The target is an XRE family transcriptional regulator from Hyphomicrobiales.

Target sequence: MITAPQLRAARALLGIDQRRLAELSGLSVPTIQRMEASESIIRGNVDSLMKLIGALDLAGVELIAEGASSQTGGRGVRLKADFDPAKVLGGVDADAKIPVRSVA

Starting antibody Fv, with heavy (H:) and light (L:) chains each numbered sequentially: VH: QVQLVQSGAEVKKPGASVKVSCKASGYTSTLAAIHWVRQAPGQGLEWMGYIFPDDDETSYHQNFKDRVTMTRDTSISTAYMELSRLRSDDTAVYYCARDDLDLGSENLIGIWGQGTTVTVSS VL: DIVMSQSPSSLSASVGDRVTITCKSSQSLYFEPMDFNYFAWYQQKPGKSPKLLIYWADRLHSGVPDRFSGSGSGTDFTLTISSLQPEDFATYYCQQFRSGHTFGQGTKLEIK

This is the structural model for those sequences.
């Protein structure tokens, strides 16, 4: 299972924006935007998900599954198991929806 | 709470066209696809296609692709389905629907409009 | 198109019965990289729009009573109602969304 936060973190690790990820994966920018707008697990058709997974793998990103150890040992970050960051972050509106995509 | 409200019933003659509207109300993202599904009297559900309202990307089922056009007007939160060259076997209830679990998905259909009855008869 | 075949086409049952409906797809709906199936169940009452019950084969949609459950993977899927209630008399449809969207022909559940 790949989550929208994991995808955003992968872009941050690579130092790239959504347009660059779209170019690497062969997906449209709107498709990347829709995937990252997911509340949790990214969704898409078979072709789109395979292209995304392939692009991240080719770029050298290891996505670490819940409970798994890193197999490659590169520098990265992960949330602690059984930890709820919301208890410390406060003031974040968890019900806020992602605004409509800009056409400009 | 998101709701989809469709236009009223239509009676058409063979060879005509019909255009059904689907207005979204409540908070909604324009990222989720709007699907169109029809149901002939006493029959099952038949998926016709979808449109992404944010970029007009469409996907039509092969049975409809030469007769259907799906459009939108985001300024009034409304999607449209137009079916041309109507035949008697196009008589059905036409539903619009969208995903209520994920703002950017075309996968699931959780919110349905009330349906629009289209009758095609001589 | 991926063909979806439901069984039975109709059945009669009493309040309190356990009911099982099956659906078979002509192709696998399993997506191995993320471990889910492109499969859903819908309920439709006469004169009403369909209602999503279960998605990804086994996940209960919000607001659906837990007497409903889904199981299966690949090509064979099952909807179970553990203790039938009066409001459960409806037509049930399976759906694939792996390649386009295809619905099963429906299963009409009637009160005995």
């Amino acid at each position: 299972m790949i989550t929208a936060p994991q995808l955003r973190a992968a872009r941050a690790l690579l130092g790239i924006d959504q347009r660059r990820l779209a170019e690497l994966s062969g997906l449209s920018v709107p498709t990347i935007q829709r995937m990252e707008a997911s509340e949790s697990i990214i969704r898409g058709n078979v072709d789109s998900l395979m292209k995304l997974i392939g692009a991240l793998d080719l770029a050298g990103v290891e996505l670490i599954a819940e409970g798994a150890s890193s197999q490659t040992g590169g520098r990265g970050v992960r949330l602690k198991a059984d930890f709820d960051p919301a208890k410390v972050l406060g003031g974040v509106d968890a019900d806020a929806k992602i605004p409509v995509r800009s056409v400009a | 709470q998101v709701q989809l409200v469709q236009s009223g019933a239509e009676v058409k003659k063979p060879g005509a066209s019909v255009k059904v509207s689907c207005k979204a109300s409540g908070y909604t993202s324009t990222l989720a696809a709007i699907h169109w599904v029809r149901q002939a009297p006493g029959q099952g559900l038949e998926w016709m296609g979808y449109i992404f309202p944010d970029d007009d990307e469409t996907s039509y089922h092969q049975n409809f692709k030469d007769r259907v056009t799906m459009t939108r007007d985001t300024s009034i939160s409304t999607a449209y389905m137009e079916l041309s060259r109507l035949r008697s076997d196009d008589t059905a209830v036409y539903y619009c629907a969208r995903d209520d679990l994920d703002l950017g998905s075309e996968n699931l259909i959780g919110i349905w409009g009330q349906g629009t009855t289209v009758t095609v008869s001589s | 198109d991926i063909v979806m075949s439901q069984s039975p086409s109709s059945l009669s049952a009493s309040v309190g019965d356990r009911v099982t409906i099956t659906c078979k797809s002509s192709q696998s709906l399993y997506f191995e990289p993320m471990d889910f199936n492109y499969f859903a169940w819908y309920q439709q009452k006469p004169g009403k729009s369909p209602k999503l019950l279960i998605y990804w084969a086994d996940r209960l949609h919000s607001g659906v009573p837990d007497r409903f459950s889904g199981s299966g993977s690949g090509t064979d899927f099952t909807l179970t109602i553990s203790s039938l209630q009066p409001e459960d008399f409806a037509t049930y449809y399976c759906q694939q969304f792996r390649s386009g969207h295809t619905f099963g022909q429906g299963t009409k559940l009637e009160i005995k």

All structures and binding outcomes here are computational predictions, not measurements.

The first candidate mutates H:aspartate 55 to threonine, and predicted affinity is essentially unchanged. This CDR-H2 position still rests against target Pro30 but loses its salt bridge to target Arg34. The pose shifts, and new contacts, including L:Phe31 with target Ile53, may offset the loss. The starting design is retained.

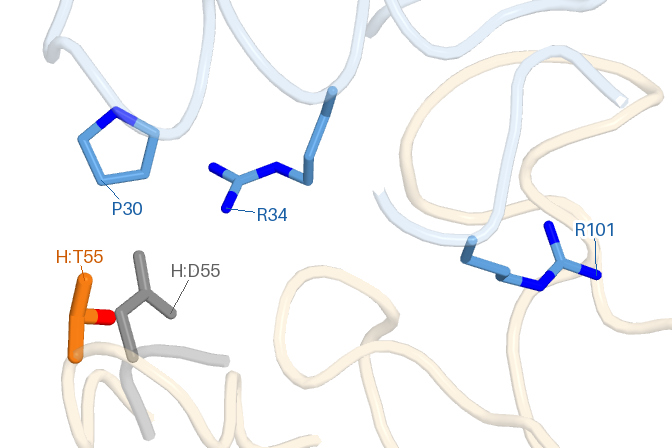
H:aspartate 55 to threonine, with the old side chain gray, the new one orange, and target Pro30, Arg34 and Arg101 blue. In every panel, a dashed line is a polar contact in that particular model; a bond that most other predictions lack is treated as absent in the text.

Mutating L:tyrosine 38 to proline in CDR-L1 is predicted to diminish binding. The tyrosine hydrogen-bonds to the backbone of target Gly44 and lies against target Val46. Proline has neither its reach nor its hydroxyl, a plausible cause, although this candidate cannot be placed reliably on the target.

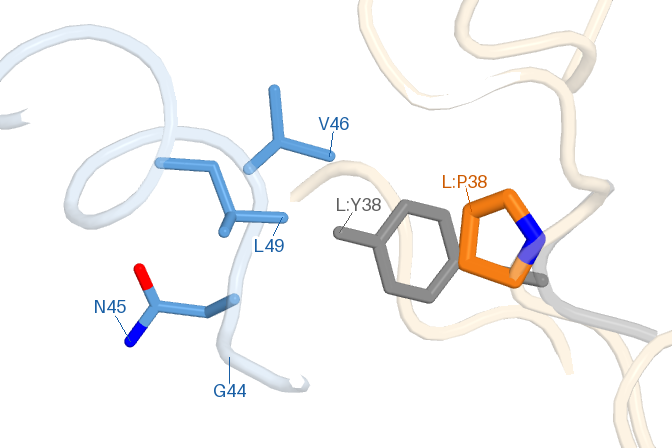
L:tyrosine 38 to proline, with target Gly44, Asn45, Val46 and Leu49.

The next candidate combines H:aspartate 56 to glycine in CDR-H2 with L:tryptophan 56 to aspartate in CDR-L2, and it is superior by the score. Position H:56 makes no consistent target contact before or after, while L:56 gives up its packing against target Arg43. The contacts do not explain the gain, and neither mutation can be credited alone. Both pass into the best design so far.

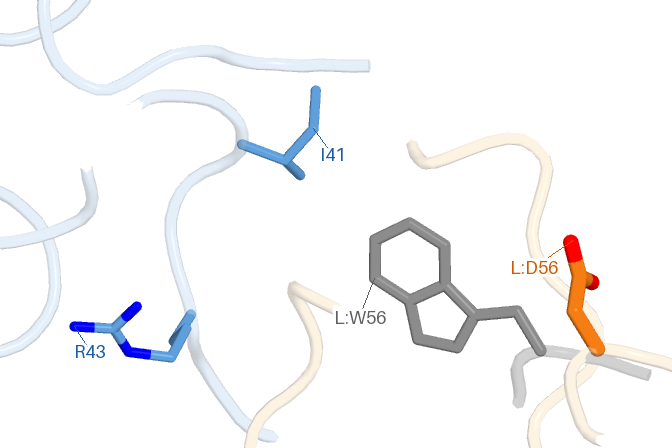
L:tryptophan 56 to aspartate, with target Ile41 and Arg43.

With H:asparagine 107 to aspartate, the modelled interface holds steady. Either residue at this CDR-H3 position only grazes target Asn45, so the added charge appears to matter little. The mutation is not kept.

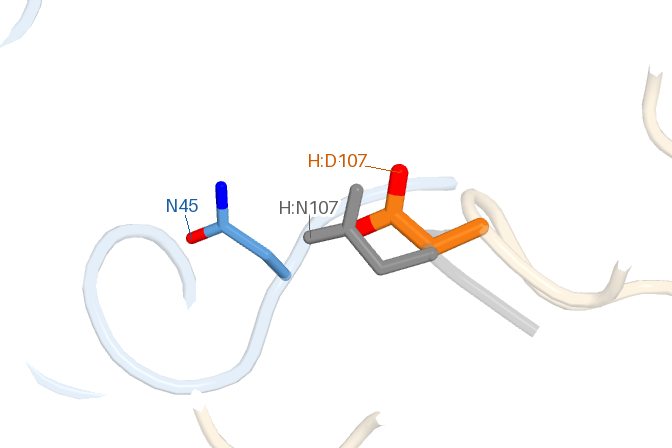
H:asparagine 107 to aspartate, with target Asn45.

Changing L:methionine 34 to leucine is predicted to destabilize the complex severely. This CDR-L1 methionine nestles against target Met1, Ile2 and Leu49. Leucine is also hydrophobic, but its shorter, branched shape may fit that patch poorly. The candidate's placement is too uncertain to confirm this.

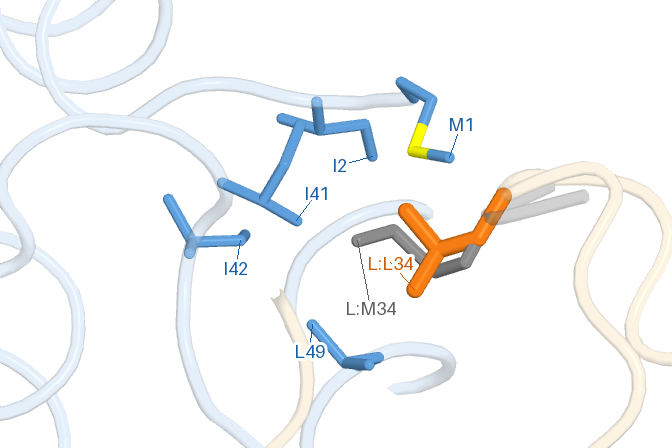
L:methionine 34 to leucine, with target Met1, Ile2, Ile41, Ile42 and Leu49.

For H:phenylalanine 52 to aspartate, predicted affinity is much lower. The CDR-H2 ring lies against target Arg34, and no dependable pose emerges without it. Aspartate can pair with arginine, but acidic binder residues already surround this one, so a flat packing surface is probably worth more than another charge.

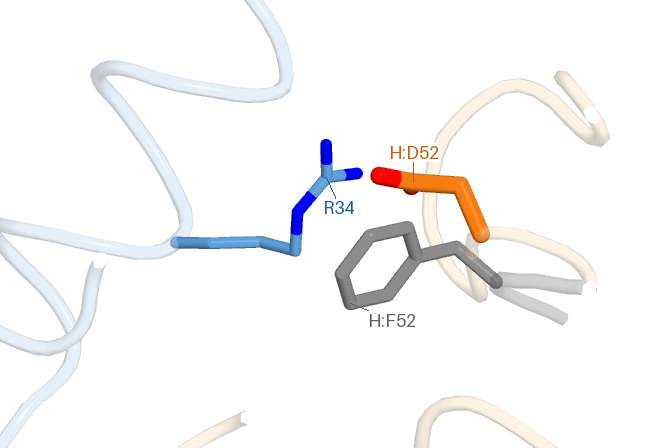
H:phenylalanine 52 to aspartate, overlaid on the earlier design's pose, with target Arg34.

In CDR-L3, L:arginine 98 to phenylalanine is predicted to boost binding greatly. Both side chains contact target Val46, but a nonpolar ring likely suits that hydrophobic helix residue better than a flexible, charged chain does. L:Phe31 also gains contact with target Ile53. This candidate becomes the best design so far.

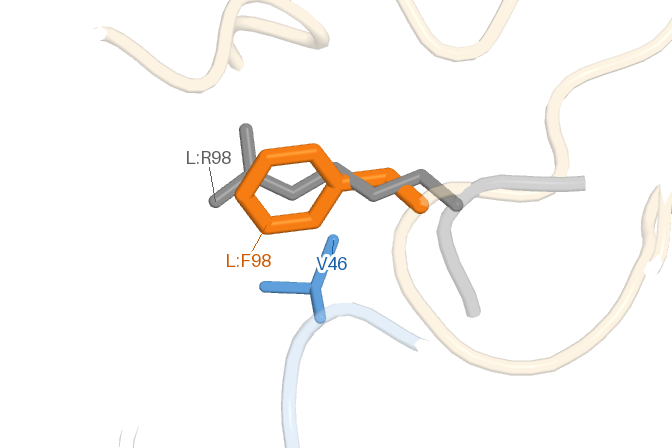
L:arginine 98 to phenylalanine, with target Val46.

The candidate carrying H:glutamate 106 to glutamine is about equal by the score. This CDR-H3 residue stays against target Arg43 and Gly44 but loses its hydrogen bond to the backbone of target Asn45. Neither that bond nor the charge seems decisive, and the glutamate remains.

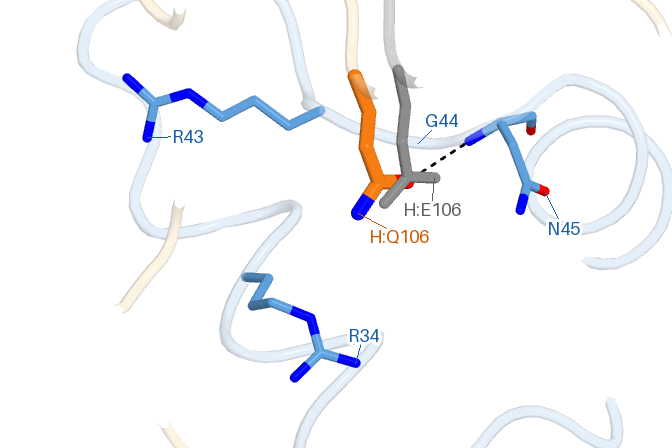
H:glutamate 106 to glutamine, with target Arg34, Arg43, Gly44 and Asn45.

Mutating L:aspartate 56 to tryptophan restores the starting residue, and the modelled interface improves. Neither side chain contacts the target consistently here, so the effect may be indirect: L:Met34 gains target Ile42 and L:Phe36 gains target Ile41, while L:Phe31 loses target Ile53. The result hints that H:Gly56 drove the earlier paired gain, though the background now differs. This is the new best design so far.

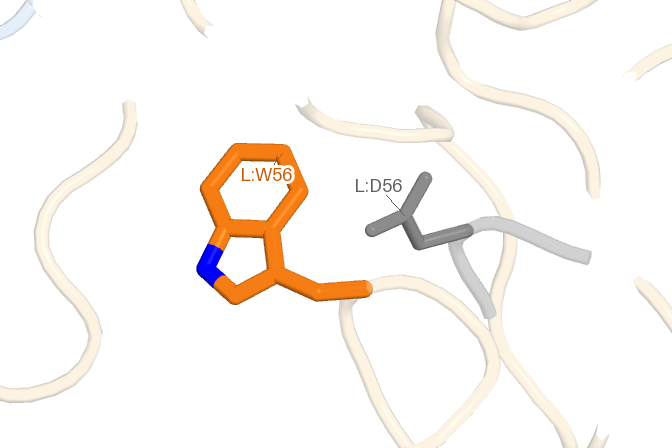
L:aspartate 56 to tryptophan, with no target residue near enough to draw.

With L:tyrosine 38 to leucine, predicted affinity is far lower. The tyrosine sits against target Val46, which the shorter leucine scarcely reaches. The backbone hydrogen bond between L:Pro33 and target Met1 disappears, L:Met34 loses target Ile42, and H:Asp102 comes near the similarly charged target Glu39. The ring may therefore help position its loop as well as cover the valine.

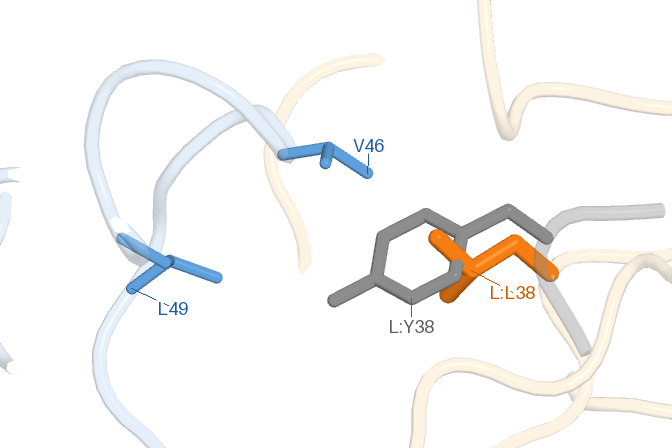
L:tyrosine 38 to leucine, with target Val46 and Leu49.

The mutation of L:methionine 34 to isoleucine is predicted to diminish binding sharply. Methionine now spans target Met1, Ile2, Ile42 and Leu49, whereas isoleucine retains only Leu49. The pose shifts, and the backbone hydrogen bond of L:Pro33 moves from target Met1 to Ile2. A side chain branched near the backbone apparently cannot extend across the patch.

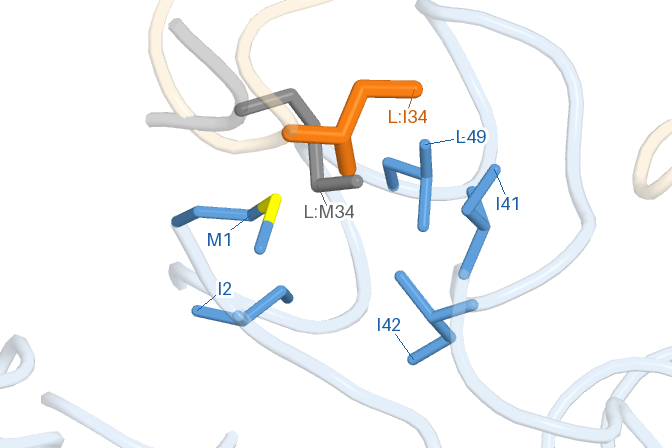
L:methionine 34 to isoleucine, with target Met1, Ile2, Ile41, Ile42 and Leu49.

A candidate with H:aspartate 102 to isoleucine in CDR-H3 is inferior by the score. The aspartate forms a salt bridge with target Arg43 in the starting design, but in the present background neither residue has a persistent target contact. L:Met34 loses target Ile42, which suggests an indirect effect without establishing its cause.

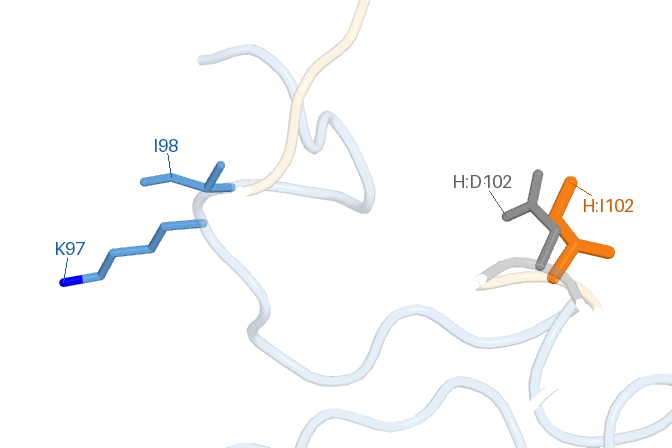
H:aspartate 102 to isoleucine, with target Lys97 and Ile98.

When L:methionine 34 to leucine is applied to the current best design so far, the modelled interface deteriorates markedly. Leucine keeps target Ile2 and Leu49 but loses Met1 and Ile42, and L:Pro33 no longer hydrogen-bonds to target Met1. A new bond from the H:Leu101 backbone to target Arg43 does not compensate. Hydrophobicity alone again seems insufficient.

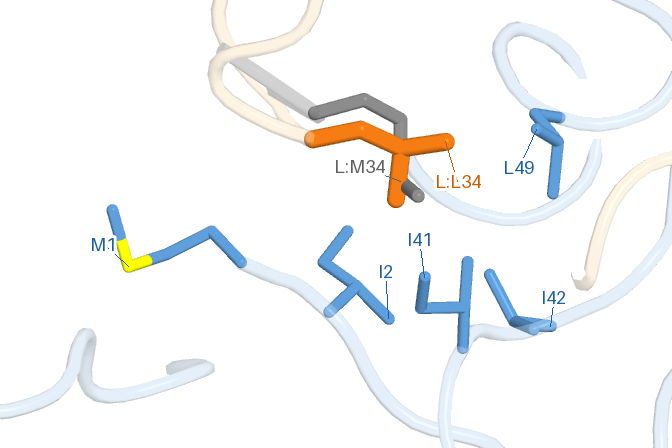
L:methionine 34 to leucine, shown among target Met1, Ile2, Ile41, Ile42 and Leu49.

At the same position, L:methionine 34 to aspartate is predicted to destabilize the complex strongly. Methionine's broad packing gives way to glancing contact with target Met1 and Leu49. Aspartate is short and costly to strip of water, which probably makes it a poor partner for this nonpolar surface.

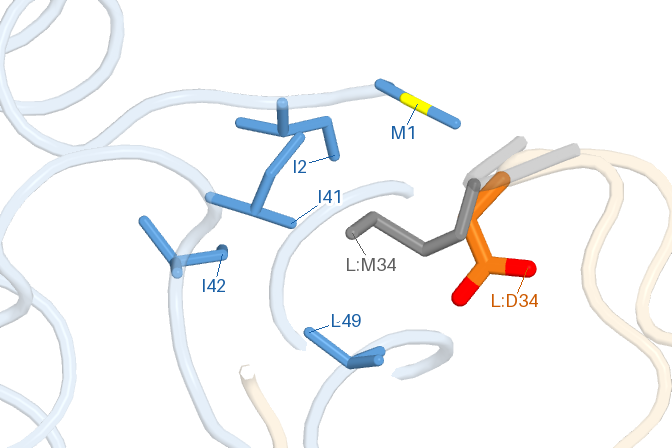
L:methionine 34 to aspartate, with target Met1, Ile2, Ile41, Ile42 and Leu49.

In the framework, L:tyrosine 55 to tryptophan is far inferior by the score. Neither residue engages the target steadily, although L:Met34 loses target Ile42. The tyrosine may support the neighboring loops in a way the larger ring cannot, but the contacts leave the size of the drop unexplained.

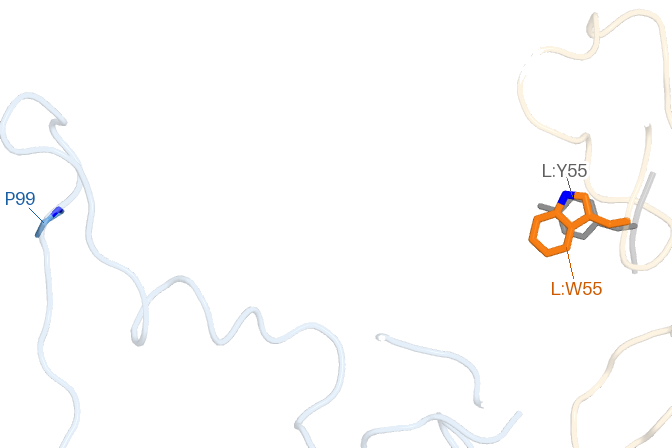
L:tyrosine 55 to tryptophan, with target Pro99.

Changing L:aspartate 35 to glutamate leaves predicted affinity about the same. Both acids merely brush target Met1 from CDR-L1, so the extra length appears to add nothing. The aspartate stays.

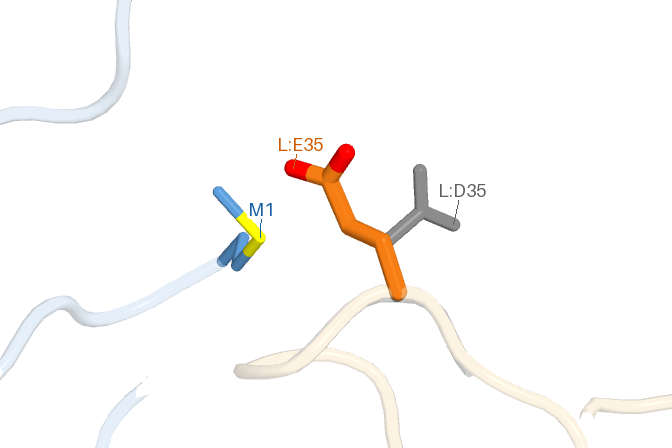
L:aspartate 35 to glutamate, with target Met1.

Mutating L:tyrosine 55 to aspartate is predicted to diminish binding greatly. The position still lacks a stable target contact, but CDR-H3 engages differently: H:Leu101 loses target Arg43, while H:Glu106 gains a hydrogen bond and packing with target Asn45, and H:Asn107 bonds to the backbone of target Gly44. Since both a larger and a smaller residue fare poorly, tyrosine plausibly has a specific structural role.

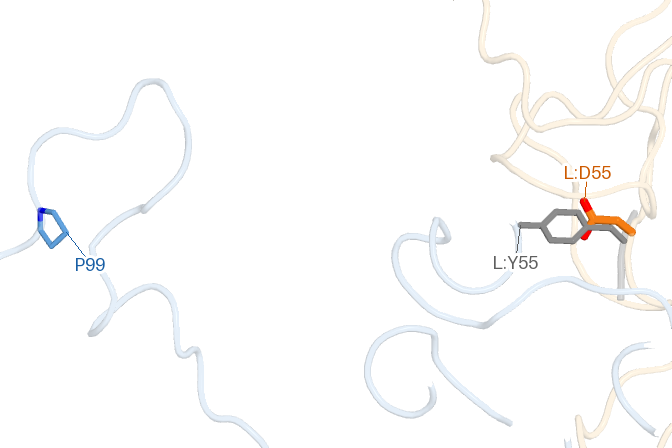
L:tyrosine 55 to aspartate, with target Pro99.

The best design overall carries H:aspartate 56 to glycine and L:arginine 98 to phenylalanine, with L:Trp56 restored. Its predicted affinity is much higher than that of the starting design, and its interface is modelled with confidence.

Final sequence: VH: QVQLVQSGAEVKKPGASVKVSCKASGYTSTLAAIHWVRQAPGQGLEWMGYIFPDDGETSYHQNFKDRVTMTRDTSISTAYMELSRLRSDDTAVYYCARDDLDLGSENLIGIWGQGTTVTVSS VL: DIVMSQSPSSLSASVGDRVTITCKSSQSLYFEPMDFNYFAWYQQKPGKSPKLLIYWADRLHSGVPDRFSGSGSGTDFTLTISSLQPEDFATYYCQQFFSGHTFGQGTKLEIK

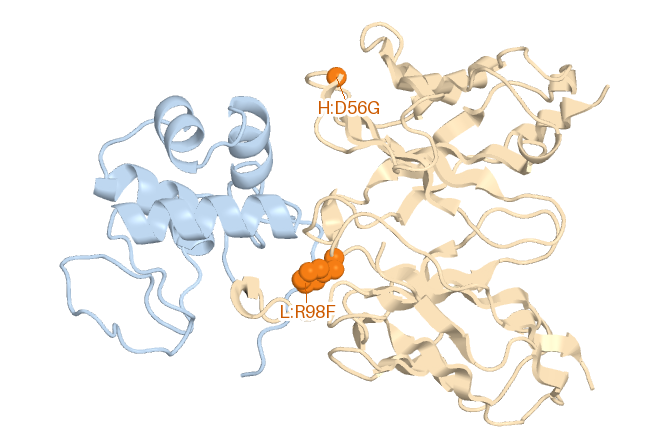
The final complex, with the target pale blue, the binder pale orange and side chains that differ from the start as orange spheres.

The predictions favor a binder that covers the target's hydrophobic surface with large, nonpolar light-chain side chains. Long, unbranched L:Met34 reaches target Met1, Ile2, Ile42 and Leu49, and leucine, isoleucine and aspartate are all strongly disfavored in its place. Target Val46 is best matched by aromatic rings, with tyrosine preferred to leucine or proline at L:38 and phenylalanine to arginine at L:98. L:Phe31, L:Pro33 and L:Phe36 complete this surface, though they are not varied here.

On the heavy chain, the favored arrangement sets H:Phe52 against target Arg34, amid salt bridges from H:Asp54, H:Asp55, H:Glu57 and H:Glu106. The charge at either H:55 or H:106 appears dispensable, whereas trading the ring for another acid is best avoided. The predictions also favor keeping L:Tyr55, L:Trp56 and H:Asp102, which matter despite having no consistent target contact in the final model.